# Substitutions in an antibody Fv directed at an Hpt domain

The target was an Hpt (histidine phosphotransfer) domain-containing protein from Aquirhabdus, and the sequence shown may be one domain of it. Its site was a mainly helical surface of leucines and other nonpolar residues flanked by polar and charged side chains.

Target sequence: MSISNNAQINELQSLLGKDGFQGFLSSYLNDSQSYMKTIQSAYEQNDNALGLTAVHSLKGEIANIGATELGTLCQKLEIEFKAGQLKNSDVIIQAIQDELQKVNSSLRELL

Starting Fv: VH: QVQLQQSGPELVRPGASVKMSCKASGYTISEYEMHWVKQRPGQALEWIGMIHDGFGMLTLNQKFRGKATLNVDKSSNTAYMQLSSLTSEDSAVYYCARGLLPPIYWGQGTTLTVSS VL: DIQMTQSPASLSASVGETVTITCRASENIRNKLTWYQQKQGKSPQLLVYNANNRFEGVPSRFSGSGSGTQFSLKINSLQPEDFGGYFCQHGLNYPLTFGGGTKLEVK

The two are predicted to dock like this:
């Protein structure tokens, strides 16, 4: 089932109505990109505390839309920021960015 | 229809532990965040923590680390919270609440009274 | 932790009046502010998400506004069913924290 028609998205549409769902979706799209940029900056600056905060925030956003694969990737990155060893973080960050773009492209079709 | 049914009131002595339940119906508990909230009479609500079993997420308010333990049993579709080393400060109503967005669906609350 | 300061703690008003309740966050929380109504002895009911998004079924006389650190809930033309408790909650990050609440009473 596509992200745009999963249980979480269907429930949001019902709970928020048309206008409320449009507002939620616009906020989600902006916030998820902002957190993604912060994750990349934190990695580049070796700022593990910032990275951990940003990946936690992104996980909250993607839980609301039921993006399970994205959640799994974020969990892997969180482990690296917690350990302070970012040896594979660039590969994980790229995977998160790629999956986020696919998810968000699908969700933009609902605007 | 999403519903959260919490376990009944508890009366316990200081130093004991208590385990409360929150049975979900109308959805699969491991697919959503489950939050726990404390409300003492005349005081602000306090967020205890959250568990999202499907994402492997568990976050506790630092104030409740060592006090609260959160678990989910997928086979019974039930969330649990255990409170340990009880004192009179733990006397409160405790809510479970399912997140989609902020906590939306709240249980009816479990009243805990810690009395000597 | 982000502290939420809500005011007033209590408010008396008559049916038909317009009232405003405010919440201030101790740091920038963007638009991540939620408003709840809680009647005595009942579970909280969601009114507004992300500062200004009403939930489906919430009457249009309720409106939320604000961003950053300053937020308001306005209730136009109070109805008898609007009296009760109100509180805000931030959802920017963990821990979630709540305002101290406002008791809205009939004058």

All structures and binding outcomes described here were computed, not measured. Heavy- and light-chain residues carry the prefixes H: and L: and are numbered sequentially along each chain; unprefixed residues belong to the target.

In the starting model, H:Leu100 and H:Leu101 of CDR-H3 lay against the surface around Leu12 and Asn64, while H:Phe55 of CDR-H2 covered Ile62, Ala63, Thr68 and Gly71. Salt bridges joined H:Arg98 to Glu11, L:Arg30 to Asp31, and L:Lys32 to Asp31 and Glu61. Each mutant was made from, and compared with, the best design so far, called the incumbent.

## 1. Positions H:31, H:56 and H:101

Changing H:glutamate 31 to aspartate, H:glycine 56 to aspartate and H:leucine 101 to tyrosine brought a predicted loss in complex formation. Both aspartates only grazed the target. H:Tyr101 kept the leucine's contact with Phe24 and backbone hydrogen bond to Asn64 but left Leu12 and Leu16, and the backbone bond between L:Glu56 and Leu15 disappeared. In this setting, the flat ring may have fitted the leucine patch less closely.

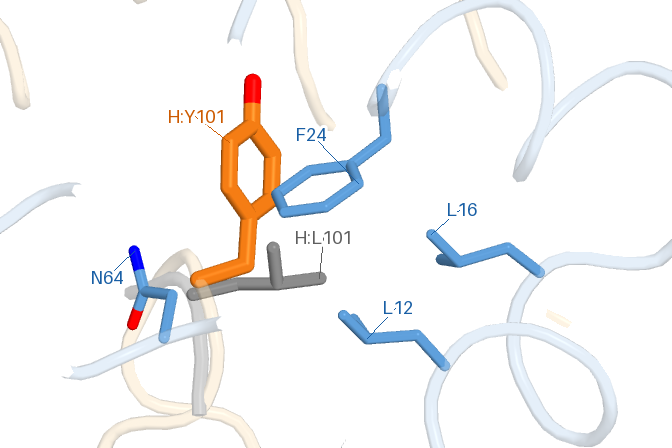
H:Leu101 to tyrosine beside Leu12, Leu16, Phe24 and Asn64, with the old side chain gray, the new one orange and target residues blue. Only one of the repeated predictions is pictured each time, with dashes for its possible hydrogen bonds; the text counts only contacts that most of the models share.

## 2. Positions H:31, H:54 and H:101

Binding was evaluated for H:glutamate 31 to aspartate, H:glycine 54 to threonine and H:leucine 101 to tyrosine, which together hurt it in the prediction. H:Asp31 again brushed Gln8, and H:Thr54 made no lasting contact. The tyrosine retained the Asn64 bond but lost even Phe24, a loss of nonpolar packing that a new contact between H:Tyr105 and Leu15 apparently could not offset.

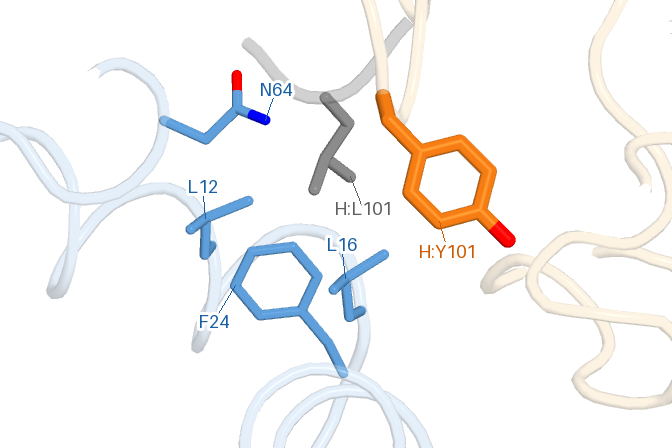
H:Leu101 to tyrosine, with Leu12, Leu16, Phe24 and Asn64.

## 3. Positions H:32, L:30 and L:55

With H:tyrosine 32 to leucine, L:arginine 30 to isoleucine and L:phenylalanine 55 to asparagine, the modelled interaction was strongly disfavoured. The Fv could not be placed reliably. The substitutions removed a ring resting on Gln8, a charge paired with Asp31 and a ring covering Leu15 and Leu16, and any of these losses could have mattered.

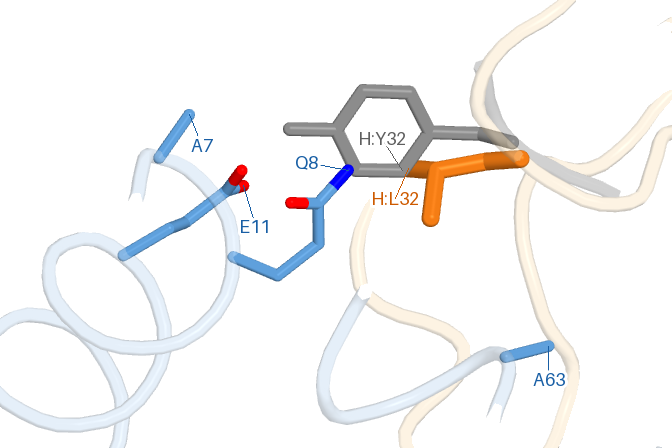
H:Tyr32 to leucine, laid onto the earlier pose beside Ala7, Gln8, Glu11 and Ala63.

## 4. Positions H:101 and L:92

Against the incumbent, H:leucine 101 to tyrosine with L:leucine 92 to phenylalanine was predicted to give a poorer binder. The CDR-L3 phenylalanine, like the leucine, scarcely reached Tyr35. As in mutant 1, Leu12, Leu16 and the L:Glu56 backbone bond were relinquished, seemingly with nothing in return.

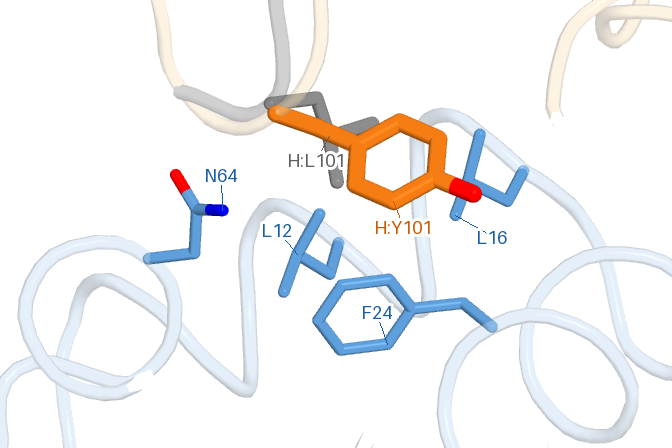
H:Leu101 to tyrosine among Leu12, Leu16, Phe24 and Asn64.

## 5. Positions H:52, H:57 and L:55

According to the prediction, H:histidine 52 to tryptophan, H:methionine 57 to aspartate and L:phenylalanine 55 to asparagine made the Fv far worse at holding the target. No dependable pose emerged. Methionine had packed on Lys59, and aspartate, although opposite in charge to lysine, offers little nonpolar surface. Tryptophan may also have crowded Ala63, and the ring over Leu15 and Leu16 was again missing.

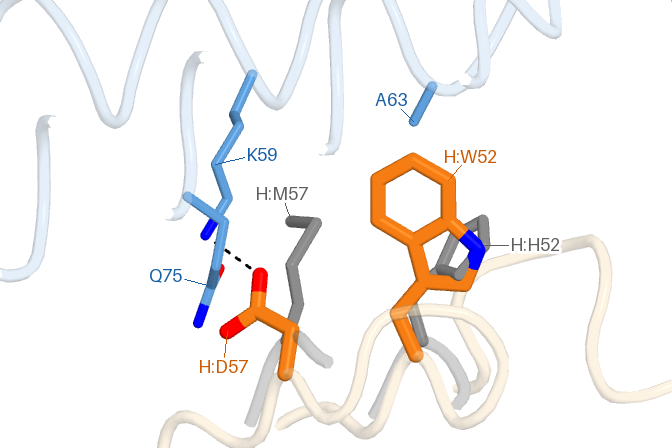
H:Met57 to aspartate and H:His52 to tryptophan, with Lys59, Ala63 and Gln75.

## 6. Positions H:32, H:104 and L:92

The computed consequence of H:tyrosine 32 to phenylalanine, H:isoleucine 104 to arginine and L:leucine 92 to tryptophan was a large loss in complex formation. Contacts did not explain it, since they grew: H:Phe32 added Glu11 to Gln8, H:Arg104 packed on Leu15, and L:Trp92 on Tyr35. Placing a charge against leucine, or deleting the tyrosine hydroxyl, may have been costly.

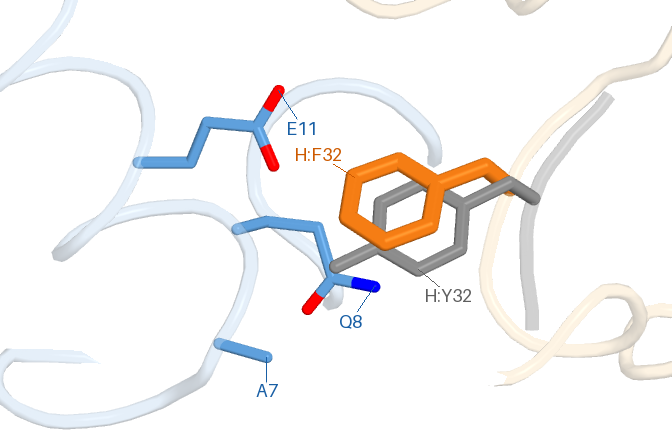
H:Tyr32 to phenylalanine near Ala7, Gln8 and Glu11.

## 7. Positions H:32, H:55 and H:56

When H:tyrosine 32 to histidine, H:phenylalanine 55 to serine and H:glycine 56 to valine were evaluated, predicted binding suffered severely. The model settled on no trustworthy arrangement. Serine is probably too small and polar to replace the ring over Ile62 and Ala63, although the neighbouring valine or the histidine could also have contributed.

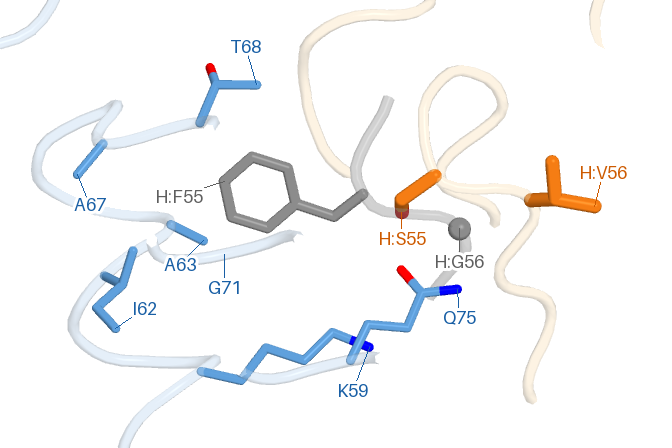
H:Phe55 to serine and H:Gly56 to valine, with Lys59, Ile62, Ala63, Ala67, Thr68, Gly71 and Gln75.

## 8. Positions H:55, L:30 and L:54

Under H:phenylalanine 55 to proline, L:arginine 30 to threonine and L:arginine 54 to methionine, the predicted interaction was heavily disfavoured. Proline held only Thr68, threonine gave up the Asp31 salt bridge, and L:54 stayed off the target. H:Leu100 lost Glu11 and H:Leu101 lost Leu12 and Leu16, while peripheral contacts formed with Gln75, Leu15 and Glu11. This suggested that the Fv had shifted once its anchors were weakened.

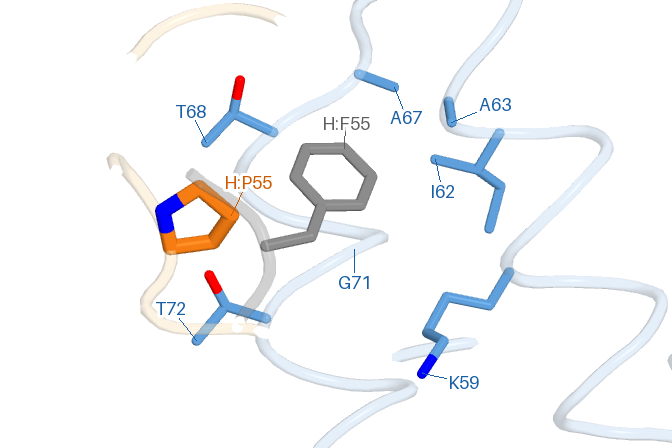
H:Phe55 to proline, with Lys59, Ile62, Ala63, Ala67, Thr68, Gly71 and Thr72.

## 9. Positions H:57 and H:100

Relative to the incumbent, H:methionine 57 to lysine with H:leucine 100 to glutamine was expected to leave a much poorer binder. Its placement was uncertain. H:Leu100 had nestled among Gln8, Glu11, Leu12 and Asn64, where a polar amide might be costly to bury, and the new lysine risked repulsion from Lys59.

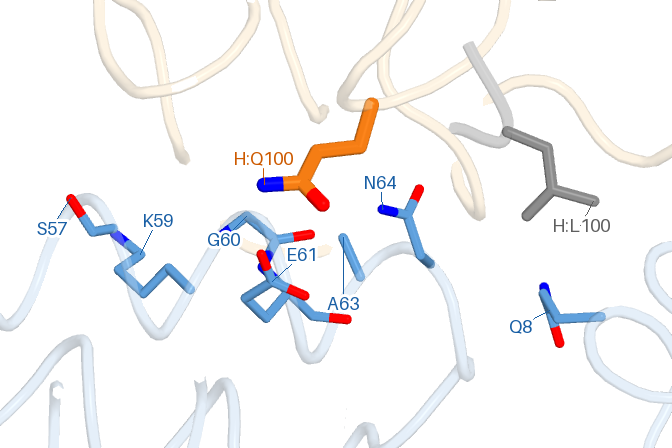
H:Leu100 to glutamine, laid onto the earlier pose near Gln8, Lys59, Ala63 and Asn64.

## 10. Positions H:56, H:101 and H:102

In the prediction, H:glycine 56 to aspartate, H:leucine 101 to tyrosine and H:proline 102 to leucine made the Fv better at holding the target. H:Asp56 formed a backbone hydrogen bond with Lys59, H:Phe55 gained Ala67, and H:Tyr101 kept Phe24 and Asn64. The L:Lys32 bridge to Glu61 and the L:Glu56 backbone bond were lost.

Mutant 1 had shared the first two substitutions, so context evidently mattered. H:Leu102 made no stable contact, but removing proline may have freed CDR-H3 to accommodate the tyrosine. This mutant became the incumbent, carrying all three substitutions forward.

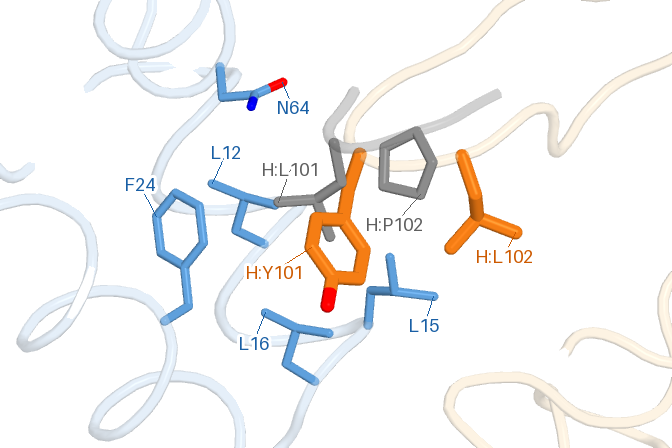
H:Leu101 to tyrosine and H:Pro102 to leucine, with Leu12, Leu15, Leu16, Phe24 and Asn64.

## 11. Positions H:31, H:54 and L:55

For H:glutamate 31 to aspartate, H:glycine 54 to aspartate and L:phenylalanine 55 to alanine, the predicted consequence was a loss in complex formation. H:Asp31 still skimmed Gln8, and H:Asp54 lacked the glycine's faint contact with Gln75. The clearest change was in CDR-L2, where alanine was presumably too short to cover Leu15 as phenylalanine had.

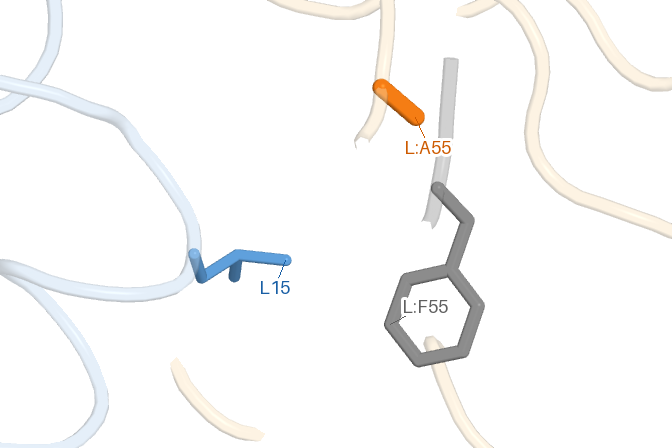
L:Phe55 to alanine beside Leu15.

## 12. Positions H:31, L:54 and L:96

Binding was evaluated for H:glutamate 31 to aspartate, L:arginine 54 to leucine and L:leucine 96 to tryptophan, which together helped it in the model. The contacts offered no explanation: H:Asp31 remained marginal at Gln8, and neither light-chain position engaged the target. An indirect effect on loop support or chain pairing was possible. All three substitutions passed into the new incumbent.

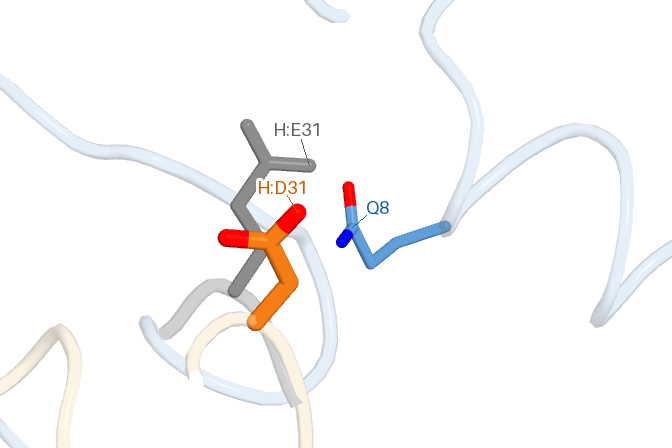
H:Glu31 to aspartate beside Gln8.

## 13. Positions H:54 and H:99

With H:glycine 54 to threonine and H:glycine 99 to alanine, the computed interaction was favoured. Threonine just reached Gln75 and alanine stayed clear of the target, while the incumbent's H:Tyr32 hydrogen bond to Glu11 and H:Tyr101 contact with Leu16 lapsed. Contacts therefore did not account for the gain, but replacing flexible glycines may have steadied CDR-H2 and CDR-H3. Both substitutions were carried forward.

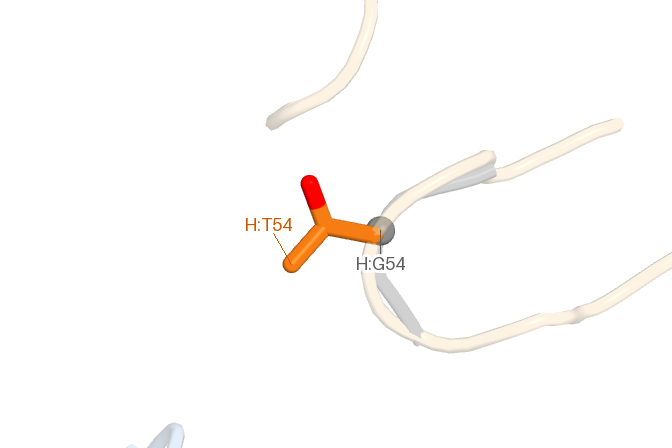
H:Gly54 to threonine, with no target residue near enough to be drawn.

## 14. Positions H:55 and H:101

Against the incumbent, H:phenylalanine 55 to tyrosine with H:tyrosine 101 to histidine was predicted to give a far poorer binder. H:His101 preserved the Phe24 and Asn64 contacts. H:Tyr55 kept Ile62, Ala63 and a backbone bond to Lys59, but lost the bond to Gln75 and packing on Lys59, Ala67 and Gly71. L:Lys32 also lost a hydrogen bond to Ser27. The added hydroxyl may not have fitted, though the smaller, more polar histidine could have shared the blame.

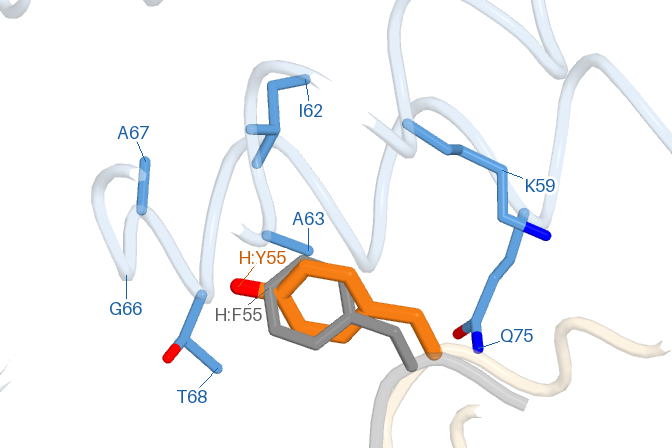
H:Phe55 to tyrosine, with Lys59, Ile62, Ala63, Gly66, Ala67, Thr68 and Gln75.

## 15. Positions H:55, H:100 and H:105

According to the prediction, H:phenylalanine 55 to asparagine, H:leucine 100 to phenylalanine and H:tyrosine 105 to histidine made the Fv much worse at holding the target. Asparagine merely brushed Gln75, H:His105 only grazed Leu15, and L:Tyr49 lost its bond to the Leu16 backbone. H:Phe100 added Leu15, and contacts returned between H:Tyr32 and Glu11, H:Tyr101 and Leu16, and L:Lys32 and Asp31. These gains apparently could not compensate for vacating the patch around Ile62.

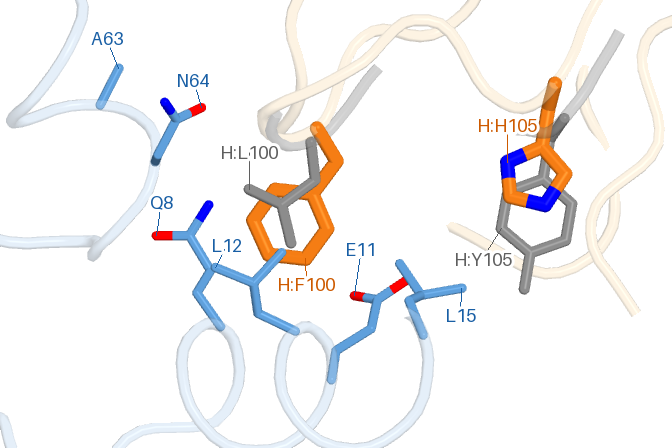
H:Leu100 to phenylalanine and H:Tyr105 to histidine, with Gln8, Glu11, Leu12, Leu15, Ala63 and Asn64.

## The resulting design

Mutant 13 was the best overall, with a confidently modelled interface and far better predicted binding than the start. It had acquired H:Asp31, H:Thr54, H:Asp56, H:Ala99, H:Tyr101, H:Leu102, L:Leu54 and L:Trp96.

Final Fv: VH: QVQLQQSGPELVRPGASVKMSCKASGYTISDYEMHWVKQRPGQALEWIGMIHDTFDMLTLNQKFRGKATLNVDKSSNTAYMQLSSLTSEDSAVYYCARALYLPIYWGQGTTLTVSS VL: DIQMTQSPASLSASVGETVTITCRASENIRNKLTWYQQKQGKSPQLLVYNANNLFEGVPSRFSGSGSGTQFSLKINSLQPEDFGGYFCQHGLNYPWTFGGGTKLEVK

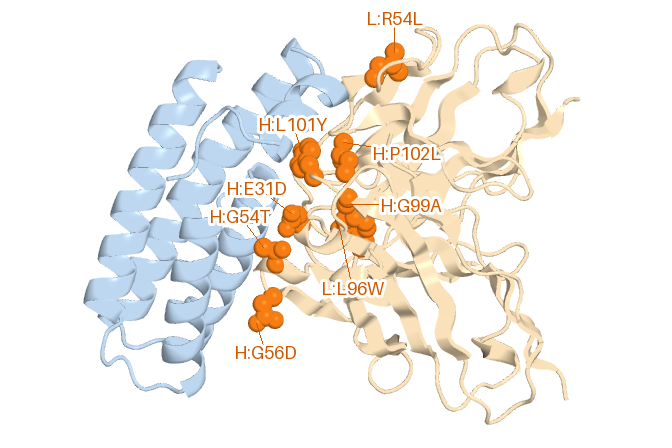
The final complex, with the target pale blue, the binder pale orange and side chains differing from the start as orange spheres.

## What the target asked of a binder

The predictions favoured phenylalanine at H:55 against Ile62, Ala63, Ala67 and Gly71, leucine at H:100 against Leu12 and its neighbours, and methionine at H:57 along Lys59. Tyrosine at H:101 covered Phe24 and bonded through its backbone to Asn64, but appeared in improved designs only alongside H:Leu102. Around this core, H:Tyr32 rested on Gln8, H:Ile104 and L:Tyr49 covered Leu15 and Leu16, H:Arg98 and L:Arg30 paired with Glu11 and Asp31, and L:Lys32 bonded to Ser27.

Although no substitution was tested alone, the predictions argued against replacing H:Phe55, H:Leu100 or H:Tyr32, putting charge at H:57 or H:104, shrinking L:Phe55, or enlarging L:Leu92. They favoured keeping the nonpolar anchors and salt-bridging arginines while adjusting the loop residues around them, including some that never touched the target.